The starting design is a nanobody, modelled against a bacterial cytidyltransferase-related enzyme.

Target sequence: MTTAITFGAFDLLHYGHLRLLARMAEMASHVIVGLATDEVIMACGKAAPFYRFEIRQEMLLHTCYVNQVLRHGSAIDGGGRVKIIQEKIDFVQSHQVNLVVMGSDWRGEYDFLKPYCDVCYLERTPDISTTKIKQQLSGAVMAD

Starting nanobody: EVQLVESGGGLVQAGGSLRLSCVASGIAVSELAMAWYRQPPGNERDWVATIVGSIIAYADSVKGRFTVSRDNAKNTLYLQMNSLEPEDTATYYCWDFFLRIWGQGTLVTVSS

Here is the predicted structure of the unmutated complex.
């Protein structure tokens, strides 16, 4: 059994997300998403996600690509930054992950996991992002 | 307002040693998940070493020659580089994983 993991918010799930997940499913028989909690997303200075964790999890599990979702970042405290990074290592070790897959905009930033497994960066789908979707929807409302 | 400043680079002969420093401001170094990267001339940045809590990891190319450490009192991360070779020539950067910030870098040149 080959296990792969990716990390992210996966908010407003779109075809760019699905293409990444489809690529992971071609590379591994078990696909895990380390899904950032609402709290982790906001602690990084971002706006609250459009969909709450439970909804984002539900949407991912209804794809034909994702076999497992792990709650990533639930233990934020005074050492939250260190614990968030340590949790990625813990997930890779405890779930016997063979491969970490990230989009190319993260290139190099997950290399600290190389002592534990392979790390791969995949080219992102151009012209799609949650931010762009939100902007287009706001523009359409204003046009009315 | 978090800043990372590298220092300690310079010219050294092959087989020599250098100690790089990364001074953090705006946050305690004990709260950071830190790594060292290096960028050889004309190449992409390569991961060198990581220190996260009690976990320390090294790239195979530097294992046994480089040592990372932390001094909380001076709010500083160190990279001790021993048995230097010309292939270690690069600009060295410290990096914080959570904030995704880089320092300005410090140049290390290893001559034969």
């Amino acid at each position: 059994m080959t296990t792969a993991i990716t990390f992210g918010a996966f908010d407003l799930l779109h075809y760019g997300h699905l293409r990444l997940l489809a690529r992971m499913a071609e590379m591994a028989s078990h696909v895990i998403v380390g899904l950032a909690t609402d709290e982790v997303i906001m602690a990084c200075g971002k706006a609250a996600p459009f969909y709450r964790f439970e909804i984002r999890q539900e949407m991912l599990l209804h794809t034909c690509y994702v076999n497992q979702v792990l709650r990533h970042g639930s233990a934020i405290d005074g050492g939250g930054r260190v614990k968030i990074i340590q949790e990625k290592i813990d997930f890779v070790q405890s779930h016997q992950v063979n491969l970490v897959v990230m989009g190319s905009d993260w290139r190099g930033e997950y290399d600290f996991l190389k002592p534990y497994c392979d790390v791969c960066y995949l080219e992102r789908t151009p012209d799609i992002s949650t931010t762009k979707i939100k902007q287009q929807l706001s523009g359409a409302v204003m046009a009315d | 307002e978090v800043q990372l400043v590298e220092s300690g680079g310079g010219l050294v002969q092959a087989g020599g040693s250098l100690r790089l420093s990364c001074v953090a401001s705006g946050i305690a170094v004990s709260e950071l998940a830190m790594a060292w990267y290096r960028q050889p001339p004309g190449n992409e940045r390569d991961w060198v070493a990581t220190i996260v809590g009690s976990i320390i990891a090294y790239a195979d190319s530097v294992k046994g020659r480089f040592t990372v450490s932390r001094d909380n009192a001076k709010n500083t991360l160190y990279l001790q580089m021993n048995s230097l070779e010309p292939e270690d020539t690069a600009t060295y950067y410290c990096w914080d994983f959570f904030l995704r910030i880089w320092g300005q870098g410090t140049l290390v040149t290893v001559s034969s």

Numbering runs sequentially along each chain, not by an antibody scheme. The nanobody's CDR1 and CDR2 lie along the target helix running from R81 to I89, while framework residue W47 rests on target D111, F112 and P115. CDR3 spans both patches, and its R100 forms a salt bridge with target E109. All structures and effects here come from a model's prediction of the interface, not from measurement.

## Round 1: F97H+F98G

In CDR3, F97 lies against target I85 and F112, and F98 against target C44, R81 and I84. Does F97H+F98G help or hurt? It is predicted to hurt badly. The model no longer places the nanobody with confidence, so no new contacts can be read. Glycine removes an entire aromatic side chain and loosens the backbone, a plausible cause, though the changes are not tested separately.

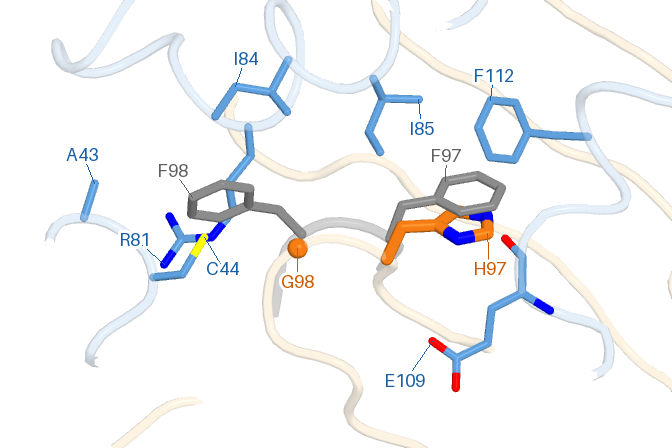
F97H+F98G near target C44, R81, I84, I85 and F112, with old side chains in gray, new ones in orange and target residues in blue. Only one of the repeated predictions is pictured each time, with dashes for its possible hydrogen bonds; the text goes by what most predictions agree on, which may be fewer bonds.

## Round 2: V52L+F97H

V52 in CDR2 touches target V82, I85 and Q86, with a backbone hydrogen bond to Q86, and F97 meets I85 and F112. Will V52L+F97H let the binder engage the target more strongly? Yes, much more strongly, the model predicts, and this becomes the working design.

L52 reaches target I85 and F112. H97 keeps the old ring's partners and adds a hydrogen bond to the backbone of target E109, while binder E31 gains a salt bridge with target R81. Better hydrophobic filling and a ring that can hydrogen bond may both contribute. Since H97 is acceptable here, suspicion for round 1 falls on F98G.

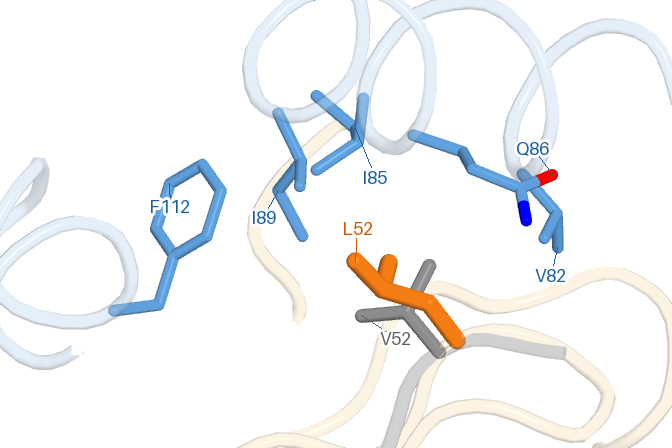
V52L beside target V82, I85, Q86 and F112.

## Round 3: A57V

A57 in CDR2 only grazes target F112 and P115. How does A57V compare with the working design? It probably outperforms it, and is carried forward. Valine reaches target Y116, so its extra methyl groups seem to fill space beside an aromatic patch that alanine is too short to use.

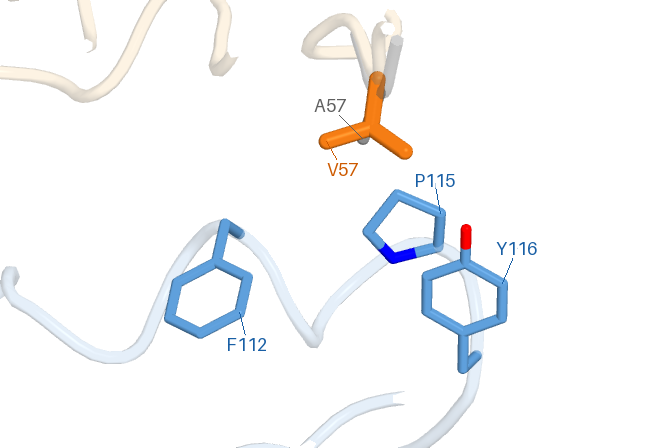
A57V with target F112, P115 and Y116.

## Round 4: T50G+G53D

In CDR2, T50 rests on target F112 and G53 brushes target V82. Does T50G+G53D help or hurt? It hurts considerably in the prediction. D53 meets target V82 and K83 and makes a backbone hydrogen bond to Q86, but G50 has no lasting contact. The binder's E31 salt bridge and H97 hydrogen bond also disappear. Removing threonine may leave a gap over F112 that unsettles its neighbours.

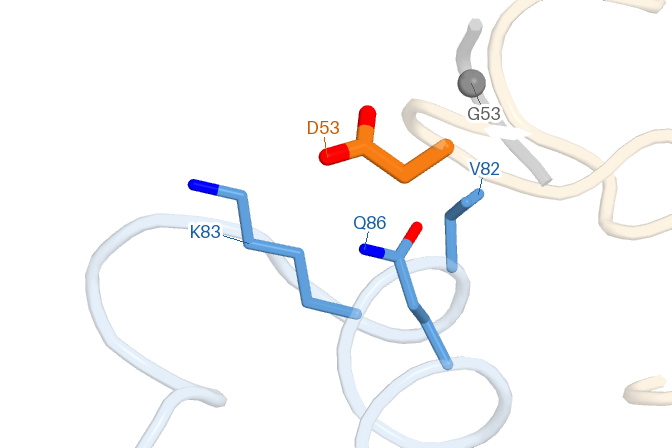
G53D near target V82, K83 and Q86.

## Round 5: L32R

L32 in CDR1 has only slight contact with target V82. Will L32R strengthen engagement? No, the computed engagement is far weaker. R32 presses against target R81, putting two positive charges together, and the E31 salt bridge and H97 hydrogen bond are lost. Repulsion is the likely reason, and a new contact between binder V57 and target P115 does not compensate.

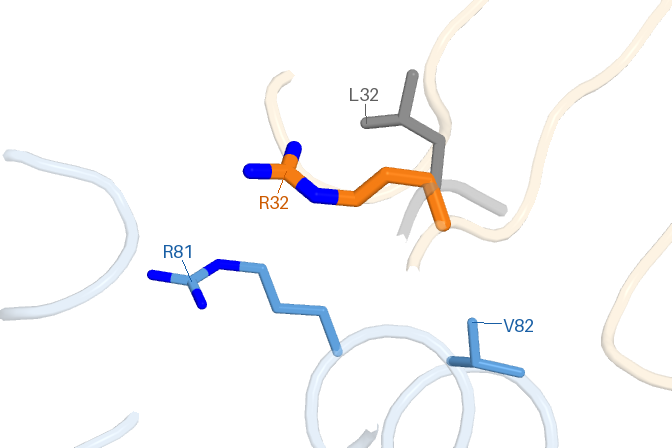
L32R beside target R81 and V82.

## Round 6: S30L+L52F+F98L

S30 in CDR1 skims target V82, L52 now sits on I85 and Q86, and F98 lies against A43, C44, R81 and I84. How does S30L+L52F+F98L measure up? It probably falls far short of the working design.

L30 finds no stable partner, F52 spreads along the target helix from V82 to I89, and L98 loses target A43 and C44. Binder D96 replaces E31 as the salt-bridge partner of R81. The smaller side chain at 98 may be costly, but any of the three changes could share the blame.

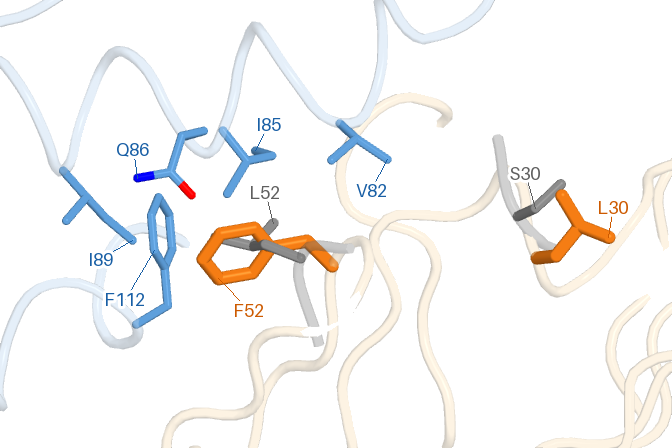
L52F and S30L, shown with target V82, I85, Q86, I89 and F112.

## Round 7: S30T

S30 sits at the rim, just reaching target V82. Does S30T help or hurt? Neither, according to the model, so serine stays. Threonine makes the same faint contact, suggesting that its added methyl group has little to press against.

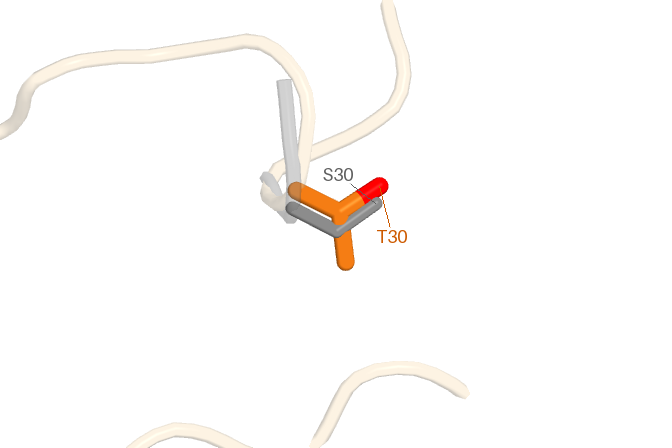
S30T, with no target residue close enough to be drawn.

## Round 8: G53N+F98L+L99F

G53 lightly touches target V82, F98 covers A43, C44, R81 and I84, and L99 in CDR3 grazes R81. Will G53N+F98L+L99F give a stronger hold? No, a weaker one is expected.

N53 settles on target V82, F99 leans on R81, and binder S54 gains a hydrogen bond to Q86. However, L98 touches only R81 and I85, and the E31 salt bridge goes. As in round 6, leucine fails to reach target A43 and C44, which may outweigh the gains.

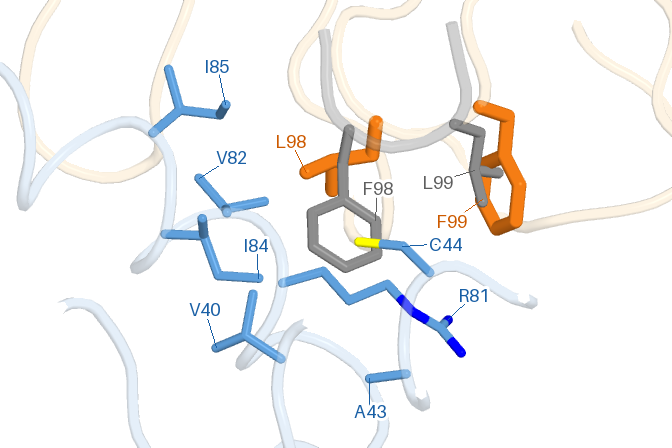
F98L and L99F near target A43, C44, R81, I84 and I85.

## Round 9: G53D

G53 offers target V82 no more than a passing touch. How does G53D alone compare with the working design? It probably matches it, and is not kept. Aspartate rests on V82 and binder F98 picks up target I85, to no clear benefit. This tolerance points to T50G as the main problem in round 4.

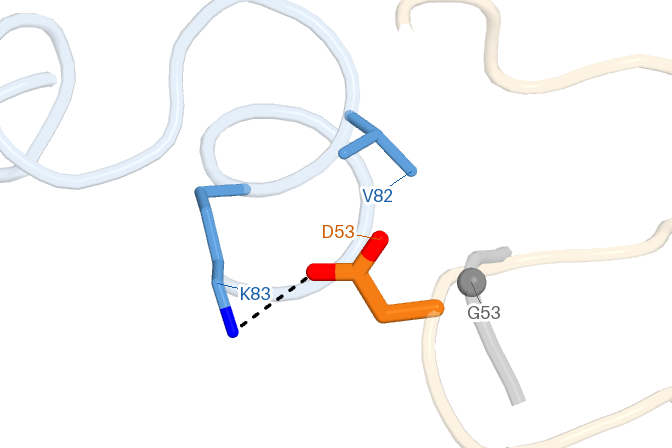
G53D next to target V82 and K83.

## Round 10: S30Y+F98S

S30 is marginal to target V82, while F98 nestles among A43, C44, R81 and I84. Does S30Y+F98S help or hurt? The prediction is that it hurts. Y30 still hardly reaches V82, S98 retains only R81, and the E31 salt bridge is lost. A small polar side chain at 98 probably leaves a largely hydrophobic hollow unfilled, though tyrosine's part is not isolated.

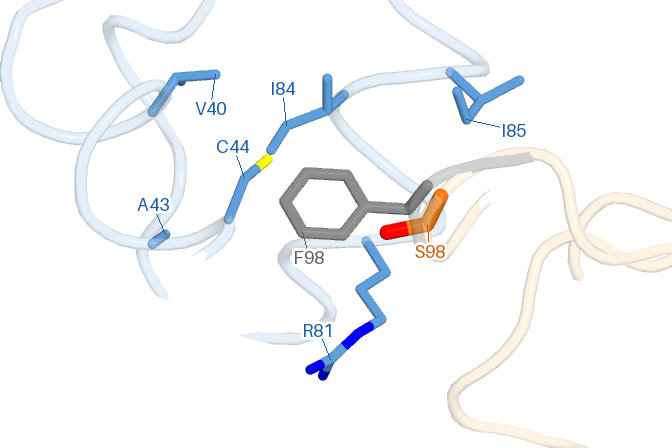
F98S with target A43, C44, R81 and I84.

## Round 11: M34G+G53D+F98W

M34 in CDR1 makes no regular target contact, G53 brushes V82, and F98 occupies the hollow by A43, C44, R81 and I84. Will M34G+G53D+F98W make the binder engage more strongly? Yes, the model expects it to, and all three changes enter the working design.

W98 keeps phenylalanine's partners and adds target I85. D53 lies against target K83, binder L52 reaches V82, and both D53 and S54 hydrogen bond to Q86. G34 stays out of contact. The E31 salt bridge is lost, so it appears dispensable. The larger ring is an appealing explanation, since G53D alone is neutral, but an indirect effect of G34 or of the combination remains possible.

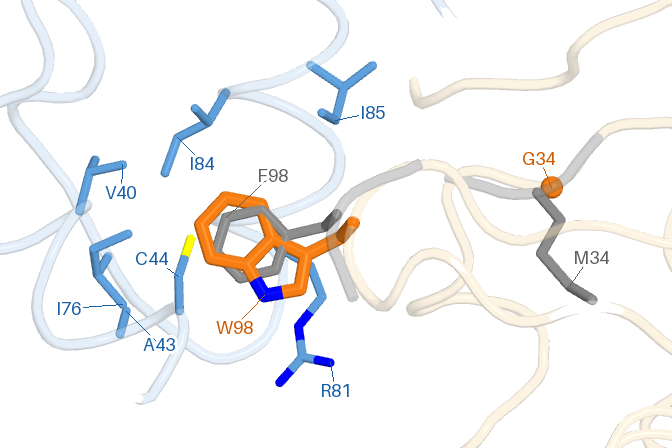
F98W and M34G, shown with target A43, C44, R81, I84 and I85.

## Round 12: L99W

L99 makes only glancing contact with target R81. How does L99W fare against the working design? It probably performs about equally, and leucine stays. W99 lies on R81 and binder W98 extends to target V40. Position 99 may be too peripheral for extra bulk to pay.

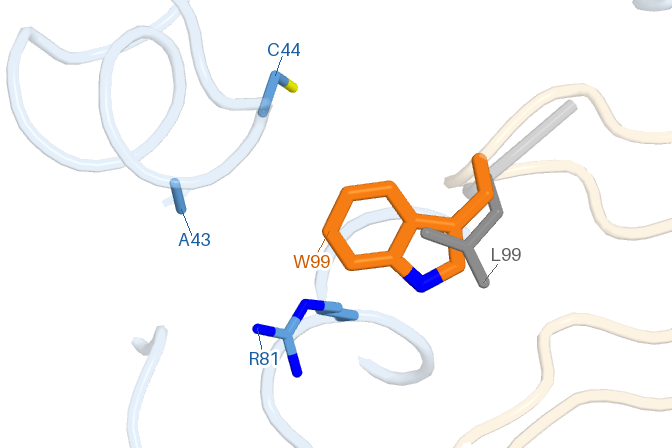
L99W near target A43, C44 and R81.

## Round 13: L32M+L52S+V57W

L32 skims target V82, L52 covers V82, I85 and Q86, and V57 meets F112 and Y116. Does L32M+L52S+V57W help or hurt? It is predicted to hurt severely. No reliable binding arrangement emerges, so contacts cannot explain the result. Serine may give up hydrophobic cover on the helix, and tryptophan may be too large for valine's space.

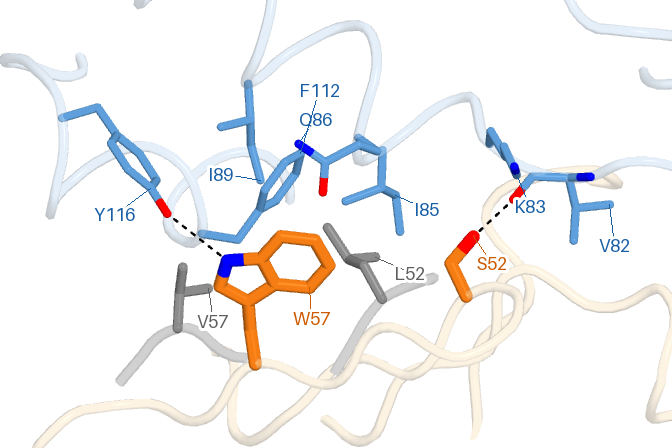
V57W and L52S with target V82, I85, Q86, F112 and Y116.

## Round 14: S54G

S54 in CDR2 hydrogen bonds to target Q86 through both backbone and side chain. Will S54G tighten the binder's hold? No, the modelled hold is about as strong, and serine is retained. G54 loses steady contact, while binder W98 gains target V40. The bonds from S54 may be worth little because water can satisfy the same groups.

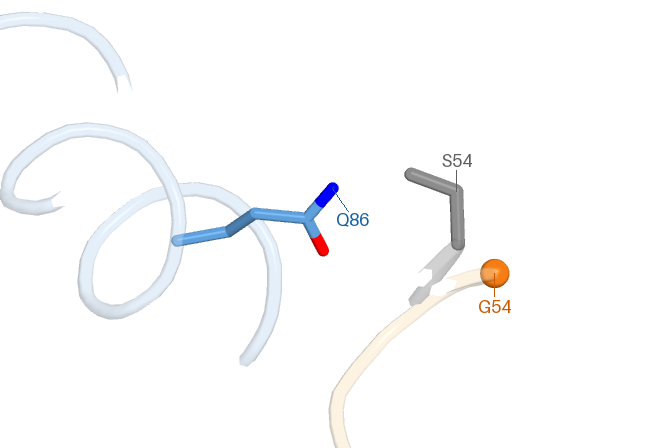
S54G beside target Q86.

## Round 15: A33Y

A33 in CDR1 sits against target I85. How does A33Y compare with the working design? It probably underperforms it. Y33 touches target R81, V82 and I85 and hydrogen bonds to the backbone of R81, V82 and K83. Yet binder L52 loses V82 and Q86, and D53 shifts from K83 to V82. The big ring seems to win its contacts by crowding CDR2 out of position.

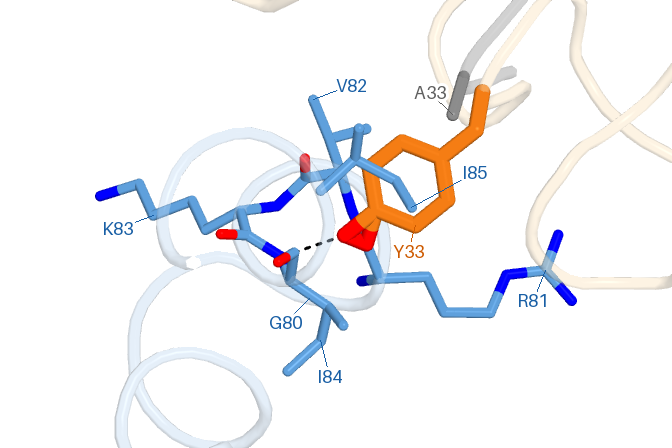
A33Y along target R81, V82, K83 and I85.

## Round 16: L52M+S54L+I55M

In CDR2, L52 lies across target V82, I85 and Q86, S54 hydrogen bonds to Q86, and I55 leans on Q86. Does L52M+S54L+I55M help or hurt? In the model, it hurts. Both methionines reach target I89, but L54 has no stable contact, binder D53 loses K83 and Q86, and V57 leaves F112. Since S54G is neutral, losing serine's bonds is unlikely to be the whole story; the longer side chains may shift the loop.

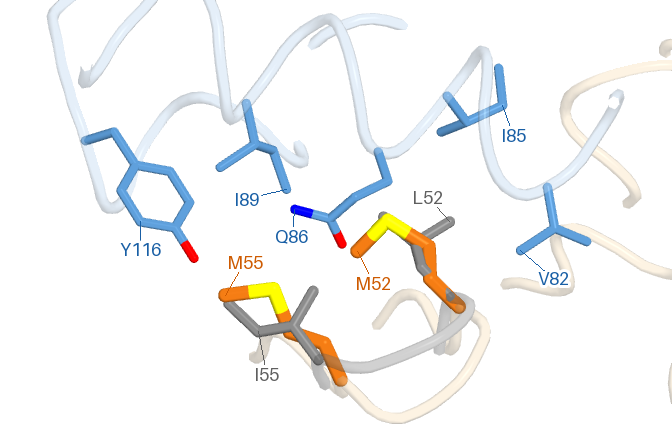
L52M and I55M near target V82, I85, Q86 and I89.

## What the predictions favor

The best design is the one from round 11, carrying M34G+V52L+G53D+A57V+F97H+F98W. Its modelled interface is confident, and it is predicted to be far better than the start.

Final nanobody: EVQLVESGGGLVQAGGSLRLSCVASGIAVSELAGAWYRQPPGNERDWVATILDSIIVYADSVKGRFTVSRDNAKNTLYLQMNSLEPEDTATYYCWDHWLRIWGQGTLVTVSS

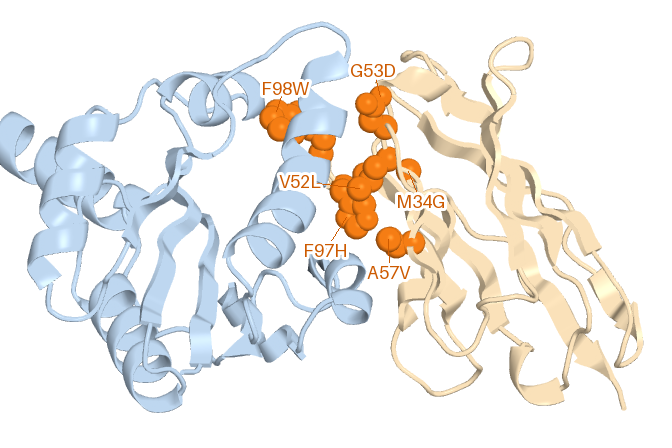
The final complex, with the target in pale blue, the binder in pale orange and side chains that differ from the start as orange spheres.

The predictions favor close, mostly hydrophobic cover around target I85 and F112. Binder position 98 suits a large aromatic side chain in the hollow by target A43, C44, R81 and I84; every design with something smaller than phenylalanine there fares worse, though always alongside other changes. The best design pairs leucine at 52 with histidine at 97, which touches I85 and F112 and hydrogen bonds to the E109 backbone. Valine suits 57, threonine 50, and small alanine 33. Binder Y37, W47, W95 and R100 line the target stretch from W106 to P115, but their importance is untested.

Single changes at binder positions 30, 53, 54 and 99 make little predicted difference. The model disfavors positive charge at 32 beside target R81, bulk at 33 and, probably, glycine at 50. Added contacts appear worthwhile only when the neighbouring side chains keep their fit.